# Minibinder mutations at the interface with a Bacteroidota L,D-TPase domain protein

The target was an L,D-TPase catalytic domain-containing protein from Bacteroidota.

Target sequence (possibly a single domain): MKLYSKFVFLTCSLAVIACNQPNNTKNEKPDPAEQRRIDSLETVKKAEEEAKKKPRTSEDIKLSKDLAYDKHTLEESYPYKDTNRVFQLDKIKEKLALVENFQRAPASYVVLQNHKNKNQEAPLVKKYKRNEYTRISDTLGNERYQSAPLYALGETERPSIYGRDGFLAKLRSSDTIPMVKIEGVSFEGTWETPKRYVKTIGDSVNFHHVVFVDVTNQNILTAERTGDCEWAIRSMNPATTGRHKPPYAQETPAGLYVVQEKKTKMYYYKDGTTNIEGYAPYASRFTNGAYVHGVPVNNPKGAIIEYSWSLGTTPRSHMCVRNASSHAKFVFDWAKKFNALVIVIE

Starting minibinder sequence: MLNFHETLQKFHLIFESNGMTDEEKEEFSKHLYDLFYGKNPKKEIEKLLKFLRKFVEVSGFSLSLDEDGDDFIFTLYIYDKKSGKNYTFPMKR

Here is the predicted structure of the unmutated complex.
Amino acid sequence: MKLYSKFVFLTCSLAVIACNQPNNTKNEKPDPAEQRRIDSLETVKKAEEEAKKKPRTSEDIKLSKDLAYDKHTLEESYPYKDTNRVFQLDKIKEKLALVENFQRAPASYVVLQNHKNKNQEAPLVKKYKRNEYTRISDTLGNERYQSAPLYALGETERPSIYGRDGFLAKLRSSDTIPMVKIEGVSFEGTWETPKRYVKTIGDSVNFHHVVFVDVTNQNILTAERTGDCEWAIRSMNPATTGRHKPPYAQETPAGLYVVQEKKTKMYYYKDGTTNIEGYAPYASRFTNGAYVHGVPVNNPKGAIIEYSWSLGTTPRSHMCVRNASSHAKFVFDWAKKFNALVIVIE
Amino acid sequence: MLNFHETLQKFHLIFESNGMTDEEKEEFSKHLYDLFYGKNPKKEIEKLLKFLRKFVEVSGFSLSLDEDGDDFIFTLYIYDKKSGKNYTFPMKR
Repeated sequence: MKLYSKFVFLTCSLAVIACNQPNNTKNEKPDPAEQRRIDSLETVKKAEEEAKKKPRTSEDIKLSKDLAYDKHTLEESYPYKDTNRVFQLDKIKEKLALVENFQRAPASYVVLQNHKNKNQEAPLVKKYKRNEYTRISDTLGNERYQSAPLYALGETERPSIYGRDGFLAKLRSSDTIPMVKIEGVSFEGTWETPKRYVKTIGDSVNFHHVVFVDVTNQNILTAERTGDCEWAIRSMNPATTGRHKPPYAQETPAGLYVVQEKKTKMYYYKDGTTNIEGYAPYASRFTNGAYVHGVPVNNPKGAIIEYSWSLGTTPRSHMCVRNASSHAKFVFDWAKKFNALVIVIE
Repeated sequence: MLNFHETLQKFHLIFESNGMTDEEKEEFSKHLYDLFYGKNPKKEIEKLLKFLRKFVEVSGFSLSLDEDGDDFIFTLYIYDKKSGKNYTFPMKR
């Protein structure tokens, strides 16, 4: 229901129609009754403006099941061995409130891109550390590799933080100038970054399709906006995410990402070699080399495999999100490039 | 009632107690998948039970209808000698 925007905005858009005053040049005081009416309307208008400024919260989100994919569907709480796993609906609602909030006003959107450092390796940030993979990251844990450098406004020497490949932002300057100004959606603050890292999506996109990946519970949920703060759960499935195993396997990174790329077959190699080991079907890339995809087929010429014993167990991949191949196809078709989000939660 | 995924997740306890290999887990998963989604569930039950008996004692297997009479419930009773535990899997196709 869009009650807030529909009724409050329409009701409070009624301008105080001053009486047809014949002498706009006169400095006459309104009579007391008219002044009280004017004050009342100003009070209502002020309250409406303040309500528009209040952020949406998880409590504002109506999230209800209306499945579009119902094979392998899990309940909100479901067994795993001798315990239960859950869909963290409260966290999902928190993220959906953020998705509502960043889209409340018109904006032009951009996505940061540096997959395989194709837009050049970012410079060192002012404060950095080495992680367990011996790679450089900022103090927020965002790796330098495949990231855009984010500079404080007016800074030209060293960036303050990194913005990962796939991070969403709003455009706050021309996108043709050398240092583009952006306001983070996936990250905090307003920054400048070289234009080579910035892909403009534009001002006519709406992010109404969101894929949630839960690395703690090893599941995947798709949500679609059906109205103001109203969201439908389109699927609830098991998934298997990236494991922490240096030097090659990484955890699927938490965050909010734009779907950037589609591959009907994503080929992969044995660790540390150039030999094609197999492929994963129906792959949707959201950050770096991380895809949501179907069950890996360890034969580059093998038929598609629908399901594996390992789905929904523990983190096992190199960074990617594995799910049933028919569910990956659903995501592939449903979550359009540059028009859908992947949100990874813990 | 357990669907395919829930059944498979509970079987991880048996996978662990019996030290099943990844290949054995995958073979079990295929038999279970075919029981839930295959055209010939009688054949798939037989394959599943034959495979399971390599690892556990199958104490019983039954077929019934759910409360509404719409779906088959396959109930599998297992004794796992390795853990000393009995399991019941009420599965709904």

Binding was never measured, and all structures and outcomes described here came from computational prediction.

## The binder helices at target Trp309, Pro79 and Tyr307

The first candidate combined p.Asp22Asn and p.Lys25Leu in binder helix 2, and its predicted binding was weaker than that of the starting design. Both original side chains lay against target Trp309. Leu25 still did, but Asn22 only grazed it, and binder Lys10 lost contact with target Pro79. Looser packing around the tryptophan may have contributed, although the two mutations were not tested separately. The starting design remained the parent sequence.

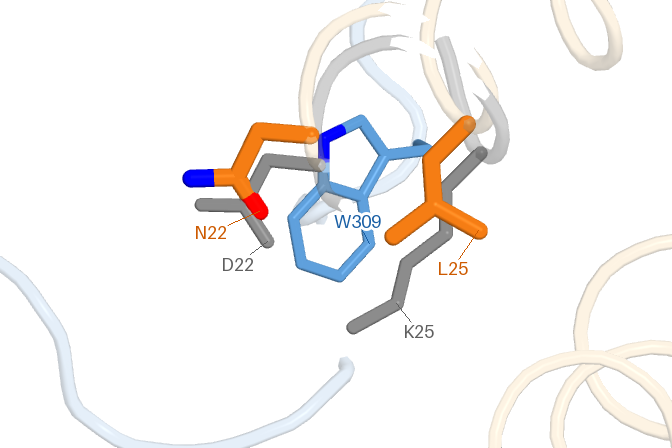
Binder p.Asp22Asn and p.Lys25Leu are shown beside target Trp309, with old side chains in gray, new ones in orange and target residues in blue. Only one of the repeated predictions is pictured each time, with dashes for its possible hydrogen bonds; the text counts only contacts that most of the models share.

A candidate carrying p.Lys10Arg in helix 1 and p.Asp71Asn in a binder loop was favored by the calculation. Arg10 preserved the positive charge and the packing against target Pro79, while binder position 71 made no consistent target contact in either form. Elsewhere, binder His12 gained a hydrogen bond to the backbone of target Trp309. Contacts at the mutated positions did not explain the gain. Both mutations entered the parent sequence.

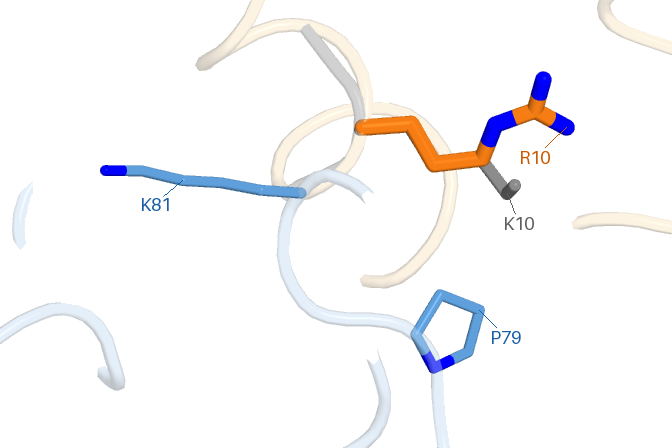
Binder p.Lys10Arg is shown with target Pro79 and Lys81.

With p.Phe4Tyr in helix 1 and p.Lys25Arg in helix 2, the binder was predicted to bind worse. The new residues kept their respective target partners, Tyr307 and Trp309, but binder His12 and Glu26 each lost a hydrogen bond to Trp309. These chemically conservative changes may together have disturbed the polar contacts around the tryptophan, and neither was kept.

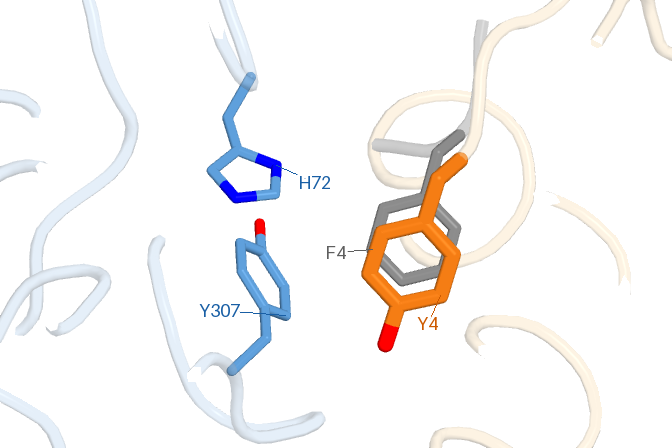
Binder p.Phe4Tyr appears with target His72 and Tyr307.

The single helix 1 mutation p.Glu6Phe was strongly disfavored by the calculation. Glu6 had rested against target Pro79, whereas the mutant could not be placed reliably on the target. Aromatic rings often stack well on proline, but this site may have needed a slimmer or more polar side chain. Glu6 was retained.

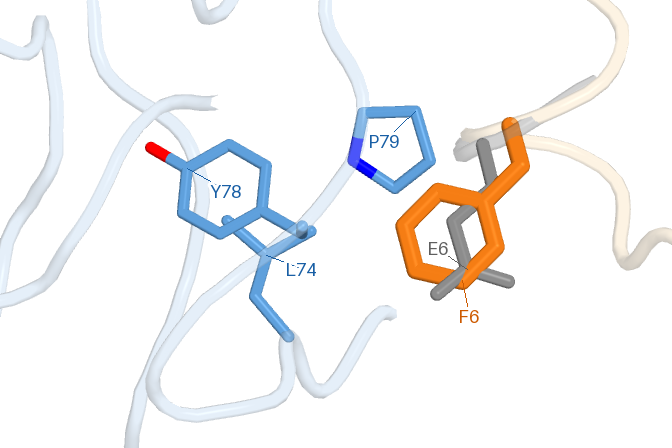
Binder p.Glu6Phe is drawn with target Leu74, Tyr78 and Pro79.

Combining p.Phe4Lys with p.Lys25Tyr produced a much poorer predicted binder. The pair replaced the ring facing target Tyr307 with a flexible cation and made the opposite exchange beside target Trp309. No dependable binding arrangement emerged, so the new contacts could not be assessed. The parent sequence was unchanged.

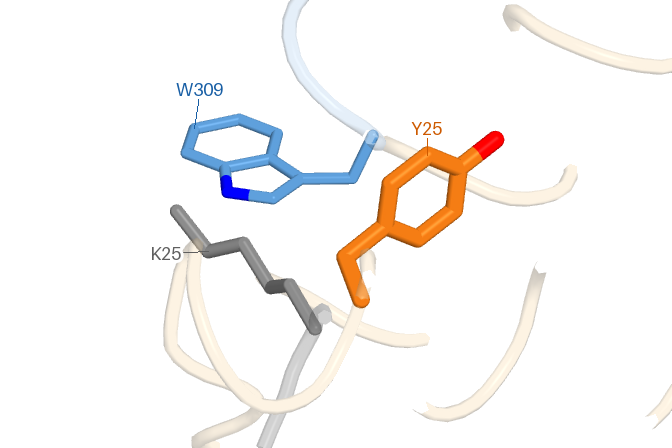
Binder p.Lys25Tyr is shown near target Trp309, with the variant superimposed on the pose of the parent sequence.

The candidate with p.His12Trp in helix 1 and p.Glu26Arg in helix 2 was predicted to bind far worse. Trp12 touched target Lys81, Trp309 and Thr313, as histidine had, but lacked its hydrogen bond to the Trp309 backbone. Binder Glu26 had packed against and hydrogen-bonded to target Ser308 and Trp309, whereas Arg26 merely brushed Trp309. An arginine side chain cannot replace a carboxylate as a hydrogen-bond acceptor, and the polar losses at both positions probably loosened the hold on this target loop. Neither mutation was adopted.

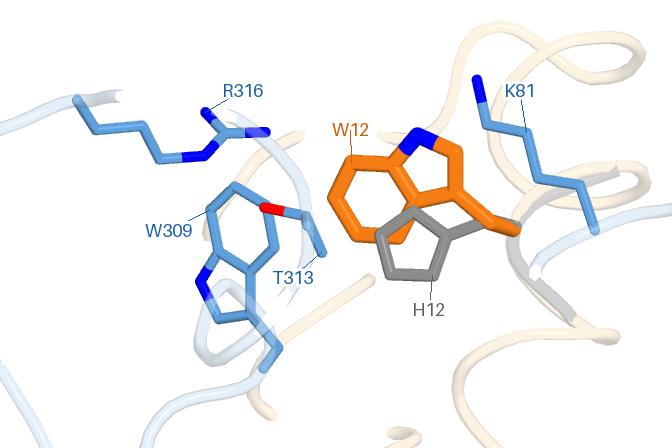
Binder p.His12Trp is shown with target Lys81, Trp309, Thr313 and Arg316.

On its own, p.Phe4Ser made predicted binding far weaker and left the binder's placement uncertain. Serine is small and polar and could not supply the broad surface that phenylalanine had presented to target Tyr307. Because nothing else was mutated, the result suggested that packing at binder position 4 helped to anchor the complex. The mutation was discarded.

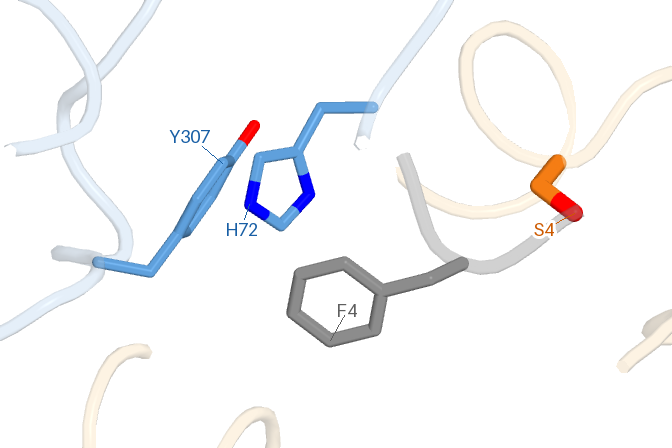
Binder p.Phe4Ser appears with target His72 and Tyr307, with the variant overlaid on the pose of the parent sequence.

## The target surface around Lys71, Lys81 and the Glu306–Thr313 loop

Introducing p.Gln9Asp into helix 1 gave a far poorer predicted binder. Gln9 had lain against target Tyr80, formed a backbone-to-backbone hydrogen bond with target Lys81 and bonded to the backbone of target Leu311. Asp9 still touched Tyr80 and bonded to the Lys81 backbone, but no longer to Leu311. Binder Arg10, His12 and Leu13 lost their packing with target Pro79, Lys81 and Asp82, respectively, although binder Tyr33 gained contact with target His72. A shorter, negatively charged side chain may have seated the helix less well. Gln9 stayed in the parent sequence.

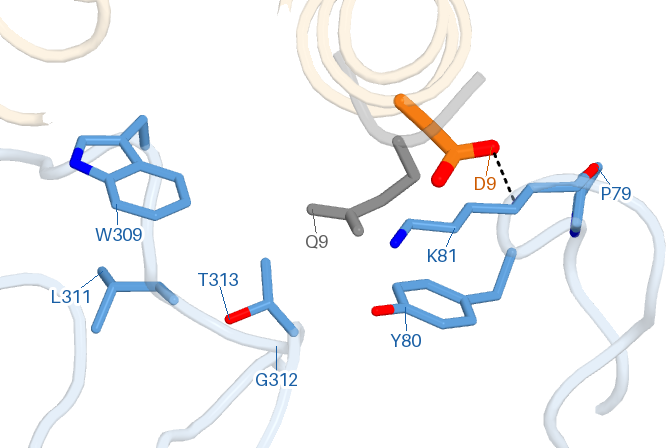
Binder p.Gln9Asp is drawn among target residues including Tyr80, Lys81, Leu311 and Thr313.

Pairing p.Asn3Tyr, in the binder's N-terminal loop, with p.His12Trp was heavily disfavored by the calculation. Asn3 had hydrogen-bonded to the backbone of target Thr73, but Tyr3 found no lasting partner. Trp12 again kept the packing of histidine without its bond to target Trp309, and binder Tyr37 lost contact with target Lys71. The larger rings apparently did not compensate for the missing hydrogen bonds, though the share of each mutation was unknown. Both were dropped.

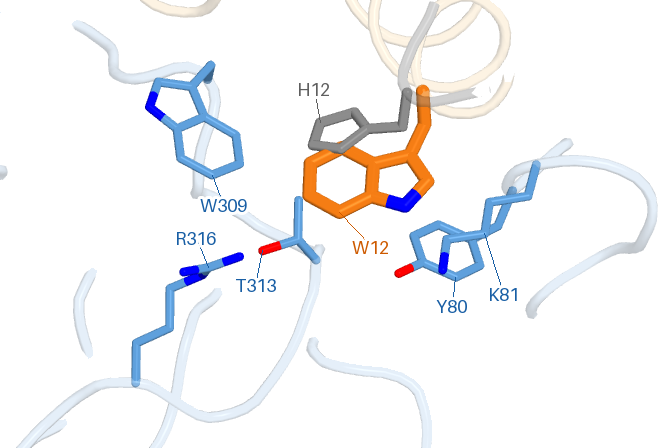
Binder p.His12Trp appears with target Tyr80, Lys81, Trp309, Thr313 and Arg316.

After p.Tyr33Arg in helix 2, predicted binding was much weaker. Tyr33 had hydrogen-bonded to target Lys71 while resting against target Glu306 and Tyr307; Arg33 made only marginal contact with Tyr307. Binder Tyr37 also left Lys71, and binder His12 and Glu26 each lost a hydrogen bond to target Trp309. Removing the ring and placing a positive charge near a lysine were both plausible causes. Tyr33 was kept.

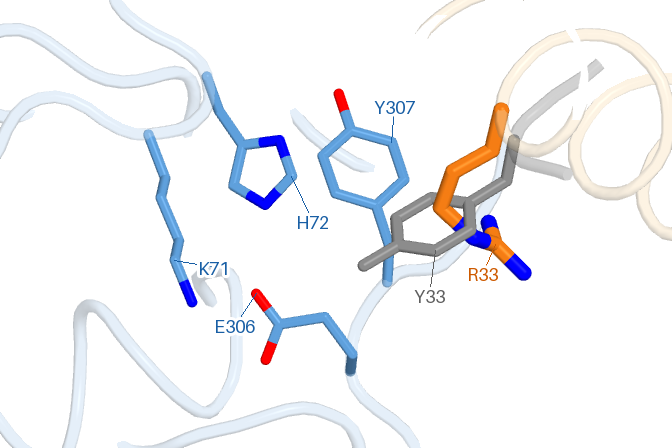
Binder p.Tyr33Arg is shown with target Lys71, His72, Glu306 and Tyr307.

A candidate bearing p.His12Leu in helix 1 and p.Ser29Phe in helix 2 was a poorer predicted binder. Leu12 stayed against target Lys81 and Trp309 but gave up target Thr313 and the hydrogen bond to the Trp309 backbone. Binder Ser29 had touched only Trp309, whereas Phe29 also reached target Tyr307 and Ser308. Meanwhile, binder Gln9 lost its bond to target Leu311, and binder Arg10 and Glu26 lost packing with target Pro79 and Ser308, respectively. The added hydrophobic contact seemed not to offset these losses, and the parent sequence stood.

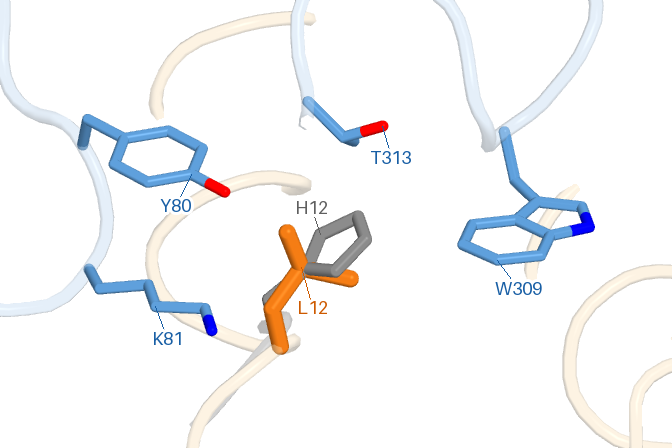
Binder p.His12Leu is drawn with target Tyr80, Lys81, Trp309 and Thr313.

## Helix 1 at target Tyr307 and Tyr80–Asp82

With p.Phe4His in helix 1 and p.Glu44Lys in helix 3, the candidate was predicted to bind better. His4, like phenylalanine, offered a flat ring to target Tyr307, and binder position 44 had no persistent target contact before or after the charge reversal. Binder Ser29 acquired a hydrogen bond to the backbone of target Trp309, which may have helped, but the gain could not be assigned to either mutation. Both joined the parent sequence.

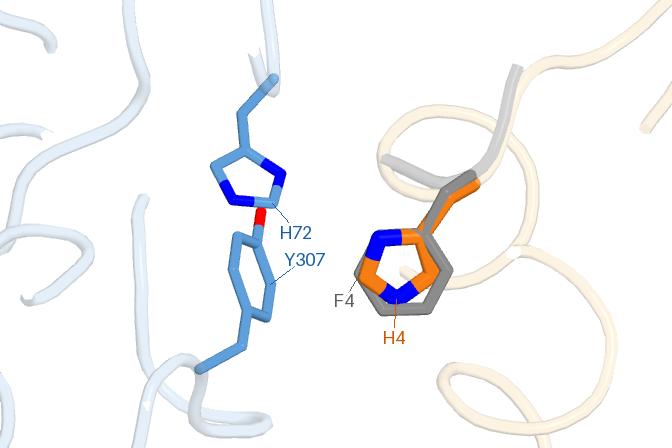
Binder p.Phe4His is shown with target His72 and Tyr307.

The helix 1 mutation p.Leu13Trp was disfavored by the calculation. Trp13 met the same target residues as leucine, Lys81 and Asp82. However, the backbone hydrogen bond between binder Gln9 and target Lys81 disappeared, as did the contact between binder Asp22 and target Trp309. The bulkier side chain may have nudged the binder out of position, and Leu13 was retained.

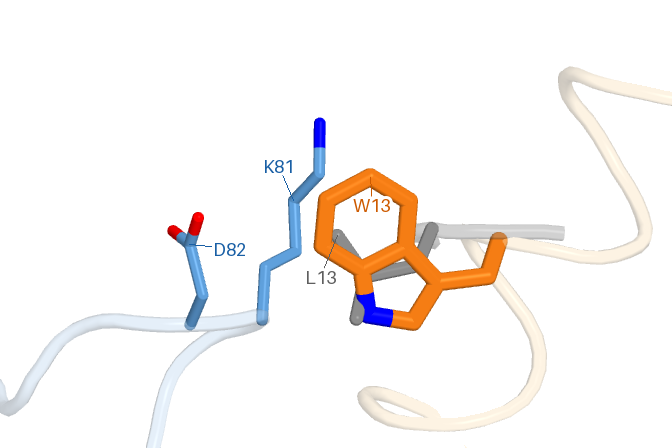
Binder p.Leu13Trp appears beside target Lys81 and Asp82.

For p.Gln9Met, also in helix 1, predicted binding was stronger. Met9 remained against target Tyr80 and added contact with target Thr313. The hydrogen bonds from this position to target Lys81 and Leu311 were lost, along with one from binder Glu26 to target Trp309. Packing by a long, flexible, nonpolar side chain apparently outweighed those bonds, which suggested that aspartate had suffered more from its charge or short reach than from losing Leu311. The mutation was carried forward.

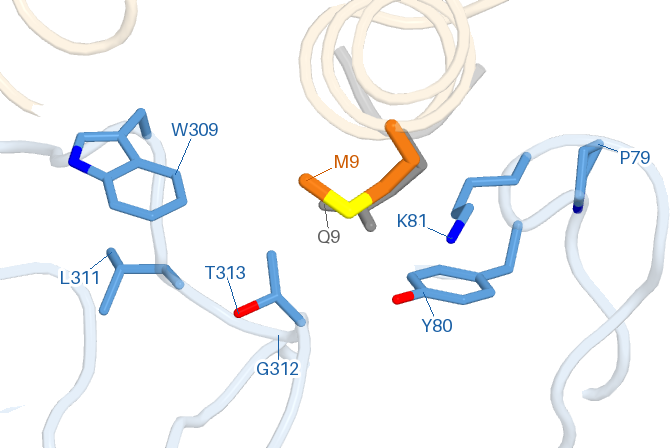
Binder p.Gln9Met is drawn among target residues including Tyr80, Lys81, Leu311 and Thr313.

## The whole interface

The best design carried p.Phe4His, p.Gln9Met, p.Lys10Arg, p.Glu44Lys and p.Asp71Asn. It was predicted to bind far better than the starting design, and its interface was modelled with confidence.

Final minibinder sequence: MLNHHETLMRFHLIFESNGMTDEEKEEFSKHLYDLFYGKNPKKKIEKLLKFLRKFVEVSGFSLSLDEDGDNFIFTLYIYDKKSGKNYTFPMKR

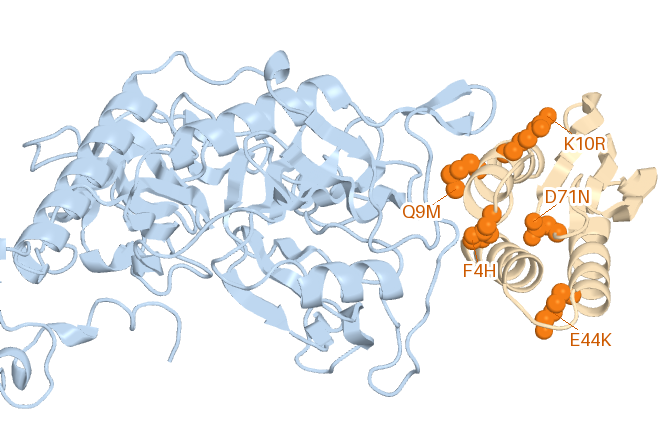
The final complex is shown with the target in pale blue, the binder in pale orange and the side chains that differ from the starting design as orange spheres.

On binder helix 1, the predictions favored a ring such as histidine or phenylalanine at position 4 against target Tyr307, and a long, uncharged methionine at position 9 against target Tyr80 and Thr313. They also favored designs that kept binder Glu6 on target Pro79, binder His12 bonded to the target Trp309 backbone, and the moderately sized binder Leu13 beside target Lys81 and Asp82. On helix 2, preferred designs had the acidic Glu26 and small Ser29 hydrogen-bonding to the target's Ser308–Trp309 segment, and binder Tyr33 combining ring packing with a bond to target Lys71. Binder Asp22 and Lys25 flanked target Trp309, while binder His5, Leu8, Glu16 and Tyr37 completed the interface but were never varied.

The predictions disfavored serine at binder position 4, aspartate at 9, arginine at 33 and large aromatics at 6 and 13. Replacements at positions 3, 12, 22, 25, 26 and 29, and tyrosine or lysine at 4, were disfavored too, but were tested only in pairs, so their individual costs remained uncertain.